# Designing a minibinder for a DUF38 domain-containing protein

The target is a DUF38 domain-containing protein from Panagrolaimus sp. PS1159.

Target sequence: MTFDEFKVLSACGTLEYVIFNNSTVTDKSDESISLENLLLCLPNVTYISFDIIVPSVIAIEDVRNVTVSELKLFEASHVSETFNFQTFIEFMKTHPFVQCRLTYEQVLSVEYMQQLENYIDKIIYENSVEFPPPVIHFPGQTSQNALEELHQRYGREQELNFL

Starting binder: SYFDRDGTYPEFRFPLALTGAELRLEVYIGPEISVIILFRKEGRRWRELAEVETPRRSDVIEVARRVLDLVERGDDAVLEPFEAFLQ

A model of the two together, with the target as the first chain:
């Protein structure tokens, strides 16, 4: 869909639930709209999902200026290594209560896998369940079991605190 | 529901409030078929009030625009945009 069409749907700011299944938002030049520019149109979004085409993340300052305070779940399937993971870390830092789910289906470069593994190792080392740990899956992942255990512990702590 | 487990369409959901009624507008934009549905909450369930299914996504986007404008103004004529597509 075009960005002009997306702006018609997002104009009143009441969009709560958005799924892009095998689709994206493009400008007049057929270039994909960045994640930051989409989120600026969605101040009240609670759930957003990208199944195949994940918008690019361009700059740390743009991500830091985006606030989606009602967001509960961010989900992306078939993420590619063109996705700027280092900048997305800054988004996760400013939205610690958002459950983030990233799934990479294709084999990644060594450099990109190193970015993911370094971040995952940091989360596992911190061993904190104050906030929902992200779910990150990619081919050749070595820390999947440890991250899954952290996830399960987060779920148990939330049940106990609910009492 | 057009929001199926395969997720074959972009889906947009709008919680709407009008004259004490809790409404929901759902928009599905597919490659061949686009759908817009208006629901009203009745107890624990959502009752469908109106639906447009069309091969032209511009029709669905225009219905959405009109419904959202009416709700923003507090106008309860939210079925009128759908009626333009009834036979």
């Amino acid at each position: 869909m075009t960005f002009d069409e997306f702006k018609v749907l997002s104009a009143c700011g009441t969009l709560e639930y958005v799924i892009f299944n095998n689709s994206t938002v493009t400008d007049k030049s057929d270039e994909s709209i960045s994640l930051e520019n989409l989120l600026l149109c969605l101040p009240n979004v609670t759930y957003i999902s990208f199944d195949i085409i994940v918008p690019s993340v361009i700059a740390i300052e743009d991500v830091r200026n985006v606030t989606v305070s009602e967001l509960k779940l961010f989900e992306a399937s078939h993420v590619s290594e063109t996705f700027n993971f280092q900048t997305f870390i800054e988004f996760m830092k400013t939205h610690p209560f958002v459950q983030c789910r990233l799934t990479y289906e294709q084999v990644l470069s060594v450099e990109y896998m190193q970015q993911l593994e370094n971040y995952i190792d940091k989360i596992i080392y911190e061993n904190s369940v104050e906030f929902p740990p992200p779910v990150i899956h990619f081919p050749g992942q070595t820390s999947q079991n440890a991250l899954e255990e952290l996830h399960q512990r987060y779920g148990r702590e939330q049940e106990l605190n609910f009492l | 529901s057009y929001f199926d487990r395969d997720g074959t369409y972009p889906e947009f959901r709008f919680p709407l409030a009008l004259t004490g009624a809790e409404l929901r507008l759902e928009v599905y934009i597919g490659p061949e078929i686009s759908v817009i549905i208006l629901f009203r909450k009745e107890g624990r369930r959502w009752r469908e009030l109106a639906e447009v299914e069309t091969p032209r996504r511009s029709d669905v986007i225009e219905v959405a625009r009109r419904v959202l404008d009416l709700v923003e103004r507090g106008d309860d004529a939210v079925l009128e945009p759908f009626e333009a597509f009834l036979q």

All structures and binding outcomes here are computed predictions, not measurements.

## F3W and R13Y

Binder loop residue F3 rests against target I19. R13, on the binder's first strand, makes backbone hydrogen bonds with target E16 and Y17 and lies against Y17.

Compared with the starting design, the predicted outcome is a loss. W3 finds no stable contact, and Y13 touches target I19 but gives up those hydrogen bonds. Binder E11 also loses its backbone bond to I19, so disrupted strand pairing is a likely cause.

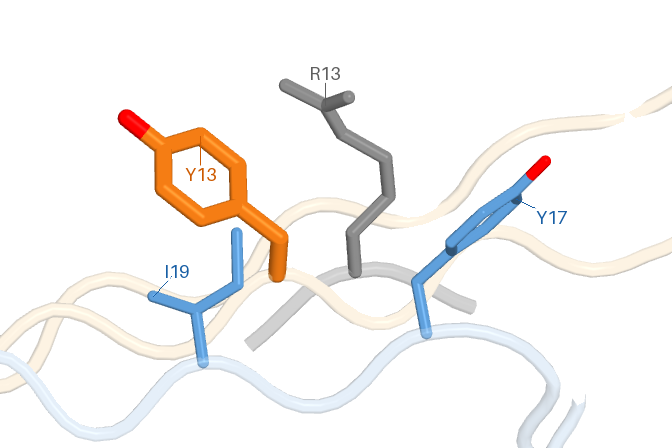
R13Y near target Y17 and I19, with the old binder overlaid on the new pose, the old side chain gray, the new one orange and target residues blue. Each close-up shows one of several predicted models, with close polar atoms joined by dashes; the description keeps to bonds found in a majority of the models.

## P15D and I61L

Binder P15, on the first strand, touches target E16. I61, on the binder's first helix, contacts target E5 and V8.

Against the current lead, still the starting design, the pair lowers predicted affinity. D15 puts a negative charge beside target E16, while L61 trades V8 for L9. Repulsion is plausible, but either mutation could be responsible.

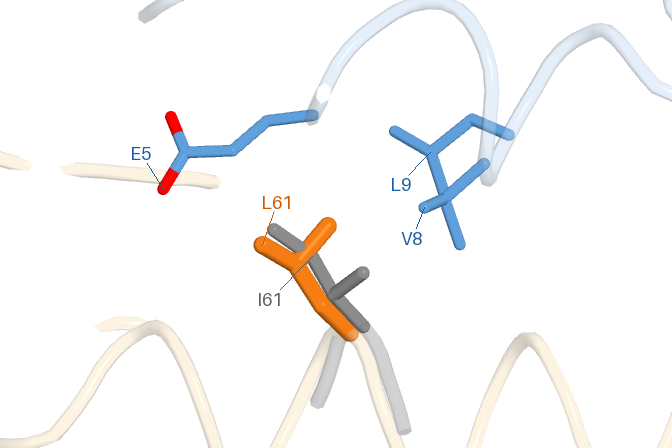
I61L with target E5, V8 and L9.

## E11R

Binder E11 lies against target Y17 and I19, and its backbone pairs with I19.

The mutant shows reduced predicted binding. R11 keeps both interactions with I19 but leaves Y17. A long, positively charged side chain may suit this largely nonpolar surface poorly.

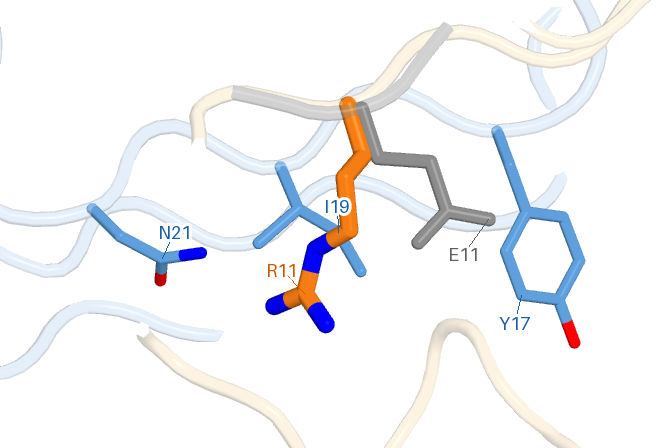
E11R with target Y17, I19 and N21.

## E11L and F12Y

Binder E11 sits over target Y17 and I19. Its neighbor F12 fills a hydrophobic pocket formed by target M1, F6, L9, L15, V18 and F20.

The computed result, relative to the current lead, is a loss. Both new residues keep the old contacts, so these do not explain it. Burying tyrosine's hydroxyl among nonpolar groups could be costly.

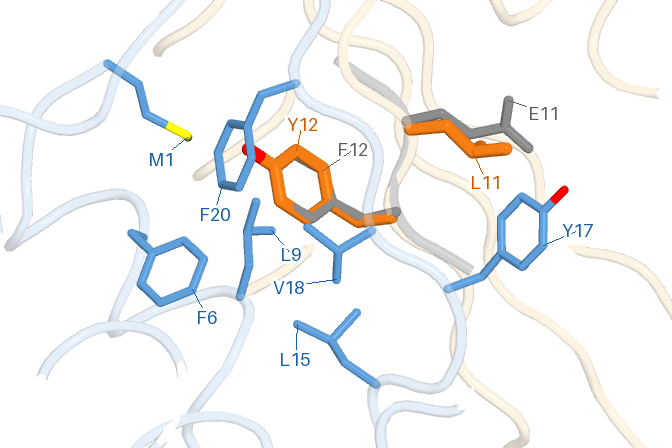
F12Y and E11L with target M1, F6, L9, L15, Y17, V18 and F20.

## E11Y

An aromatic ring now replaces the binder glutamate that touches target Y17 and I19.

Predicted affinity stays near baseline, and the current lead stands. Y11 preserves both contacts and the backbone bond to I19, suggesting that the negative charge is dispensable.

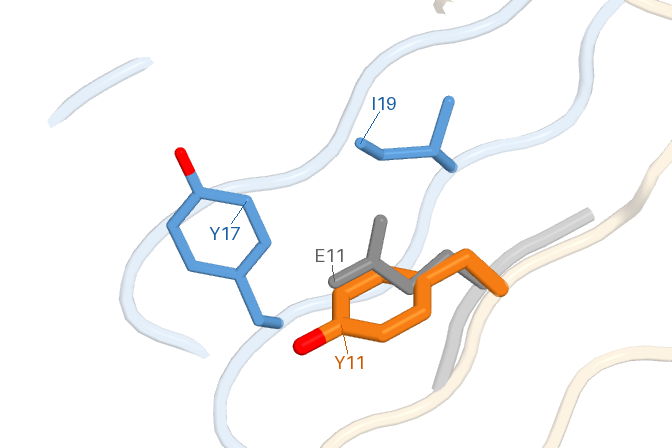
E11Y with target Y17 and I19.

## F12H and R57K

Binder F12 occupies the hydrophobic pocket, while R57, on the first helix, forms a salt bridge with target E5.

This mutant is predicted to bind far more weakly than the current lead. The pose shifts, H12 only grazes target N21, and binder R13 loses its backbone bond to E16. K57 retains the salt bridge, so the polar histidine is the likelier cause, although it is not tested alone.

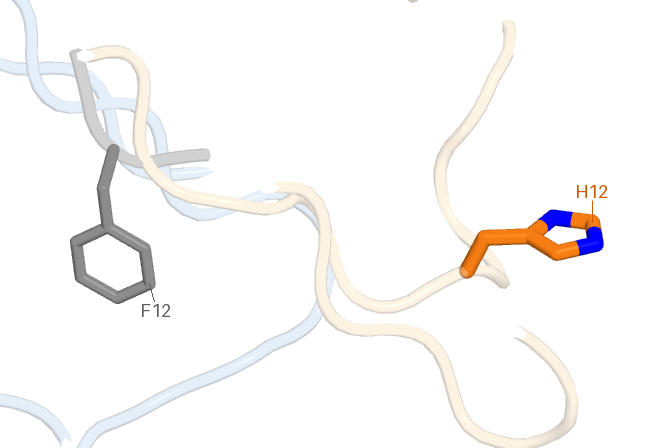
F12H, with the old binder overlaid on the new pose and no target residue near enough to draw.

## F14Y

Binder F14, on the first strand, nestles against target L9 and L15.

The predicted outcome is a gain, and this mutant becomes the current lead. Y14 keeps both contacts, reaches target C12 and forms a hydrogen bond to the backbone of L9. The added hydroxyl probably helps because it finds a polar partner while the ring stays packed.

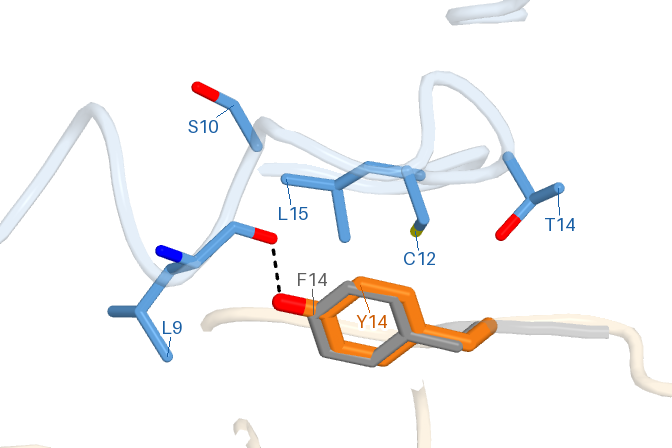
F14Y with target L9, S10, C12, T14 and L15.

## T8N and P10V

Binder loop residue T8 has no lasting target contact, and P10, on the first strand, only brushes target Y17 and I19.

With the current lead as baseline, the pair raises predicted affinity, and both mutations carry forward. N8 hydrogen-bonds to target N22, and V10 packs against M1 and F20. Binder G7 and Y9 gain backbone bonds to target N21, though Y14 loses its packing on L9. Proline lacks a backbone NH and fits strands poorly, so its removal may help extend the pairing, but the two effects cannot be separated.

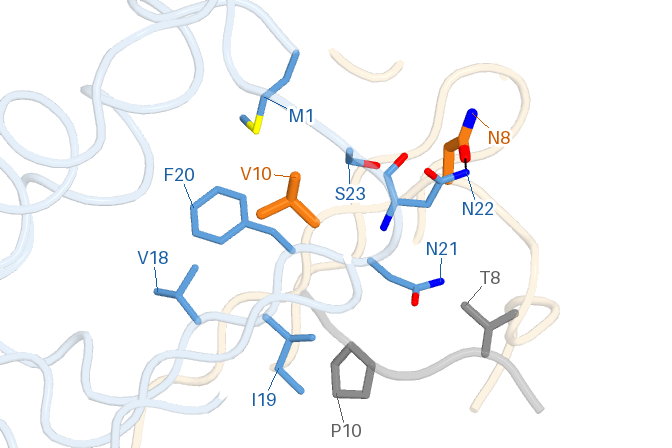
P10V and T8N with target M1, V18, I19, F20, N21, N22 and S23, with the old binder overlaid on the new pose.

## F12A

In the current lead, binder F12 contacts target M1, F6, L9, L15 and V18.

The mutant shows weaker modelled binding. A12 barely reaches target L15 and Y17, and binder V27 and I29 lose their hydrophobic contacts too. A methyl group is presumably too small to fill the pocket.

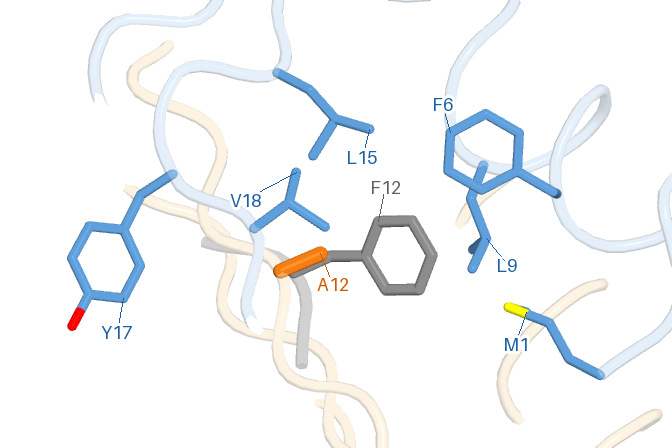
F12A with target M1, F6, L9, L15, Y17 and V18.

## D6N and Y9E

Binder loop residue D6 skims target N21. Binder Y9 lies against N21 and bonds through its backbone to N21 and S23.

The predicted outcome is a wash, and neither mutation is kept. N6 makes no stable contact, while E9 preserves both backbone bonds and packs on S23. Binder G7 and N8 lose their hydrogen bonds, but E11 gains one to target N21, so the changes may offset each other.

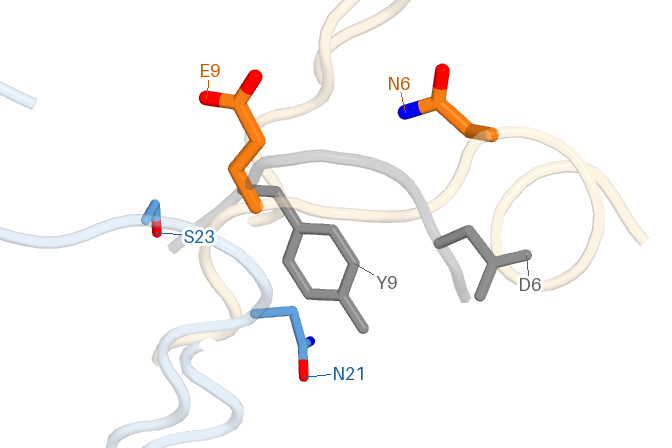
Y9E and D6N with target N21 and S23.

## I61H

In the current lead, binder I61 rests on target helix residues E5, V8 and L9.

The mutation lowers predicted affinity. H61 holds no steady contact, binder V27 and I29 lose packing, and R13 loses its backbone bond to target E16. A flat, polar ring probably fits this patch less well than branched, nonpolar isoleucine.

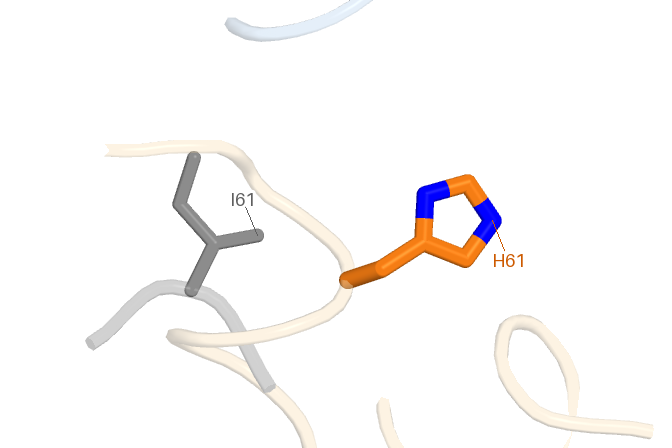
I61H, with the old binder overlaid on the new pose and no target residue within drawing range.

## F3R and L86N

Binder F3 and L86 are loop residues, and neither has a stable target contact in the current lead.

Predicted binding is essentially unchanged, and the lead stays. R3 and N86 also make no lasting contact, which probably explains the tolerance.

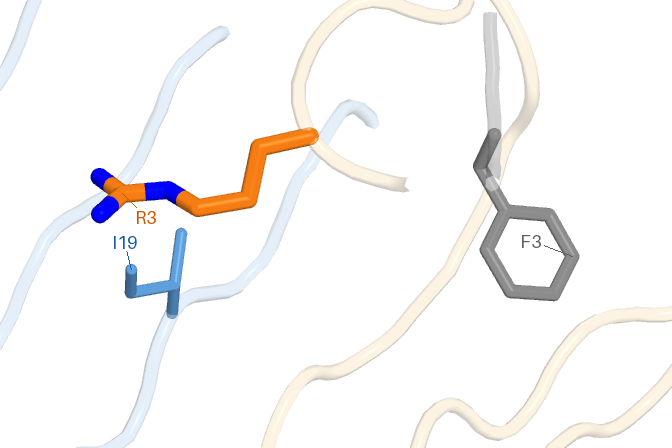
F3R near target I19, with the old binder overlaid on the new pose.

## P15R and P31A

Binder P15 touches target E16, while P31 sits in a loop without steady target contact.

Relative to the current lead, the computed outcome is a gain, and both mutations are kept. R15 pairs its backbone with target T14, binder Y14 now packs on T14, and A31 stays off the interface. Replacing proline frees a backbone NH, which may lengthen the pairing. No salt bridge to E16 appears, and a contribution from P31A cannot be excluded.

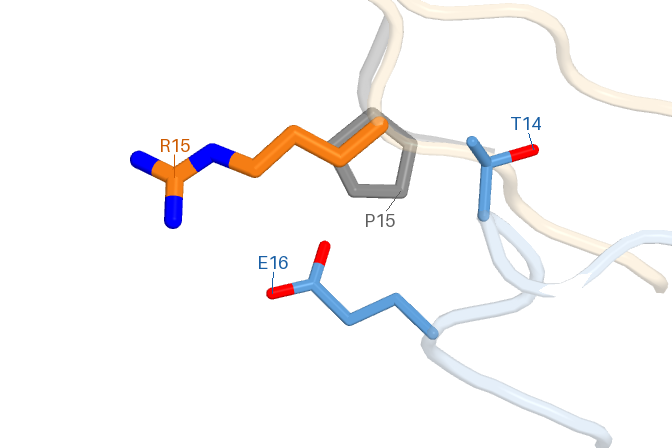
P15R with target T14 and E16.

## F3R and E11L

Binder F3 has no steady target contact, while E11 packs on target I19 and pairs with its backbone.

The pair leaves predicted affinity about level, so the lead is unchanged. R3 stays free and L11 keeps both interactions, although binder R5 loses a backbone bond to target N21 and F12 loses contact with V18. This tolerance of leucine points toward F12Y as the cause of the earlier E11L/F12Y loss, though the background differs.

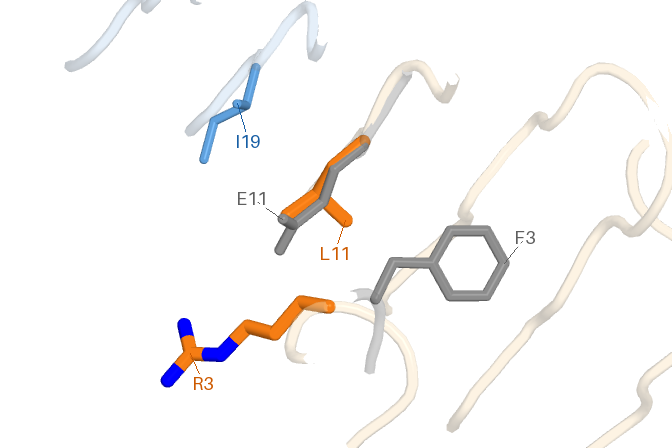
E11L and F3R with target I19.

## E32D

Binder E32 lies in a loop with no persistent target contact.

The mutant is predicted to bind about as well as the current lead and is not adopted. D32 keeps the charge and stays off the interface, so little change is expected.

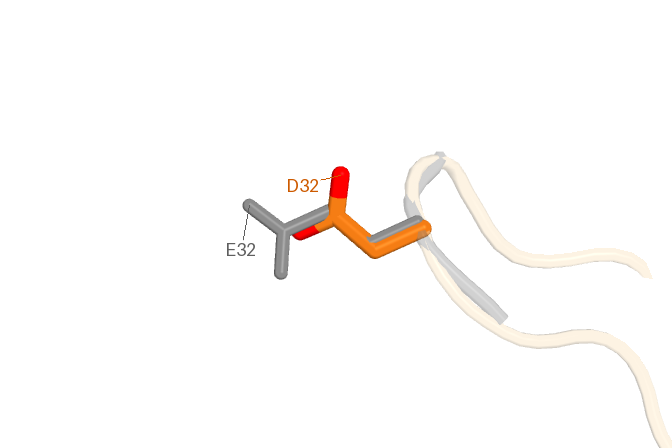
E32D, with no target residue close enough to show.

## What this target wants from a binder

The best design carries T8N, P10V, F14Y, P15R and P31A. It has a confidently modelled interface and is predicted to bind far better than the start.

Final binder: SYFDRDGNYVEFRYRLALTGAELRLEVYIGAEISVIILFRKEGRRWRELAEVETPRRSDVIEVARRVLDLVERGDDAVLEPFEAFLQ

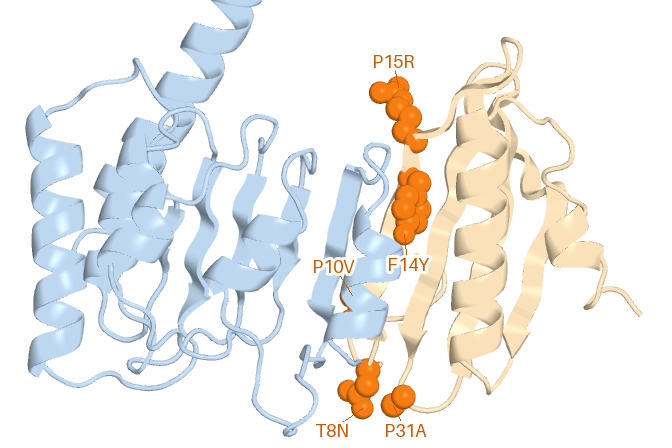
The final complex, with the target pale blue, the binder pale orange and side chains that differ from the start as orange spheres.

The predictions favor a long binder strand whose backbone pairs with the target from T14 to N21, through binder positions 9, 11, 13 and 15. Both mutants that improve this pairing remove a proline, at 10 or 15. Side chains can vary at 9 and 11, although arginine at 11 is disfavored.

For packing, the models favor phenylalanine at binder position 12 in the hydrophobic pocket, valine at 10 against target M1 and F20, and tyrosine at 14, where it bonds to the backbone of target L9. Binder I61 covers target V8 and L9, supported by nonpolar V27, I29 and L68, while R57 meets the negative charge of target E5.

The predictions argue against alanine at binder position 12 and histidine at 61. Evidence from paired mutations also cautions against polar rings at 12, tyrosine at 13 and an acidic residue at 15 beside target E16. The substitutions tried at loop positions 32 and 86 offer no predicted benefit.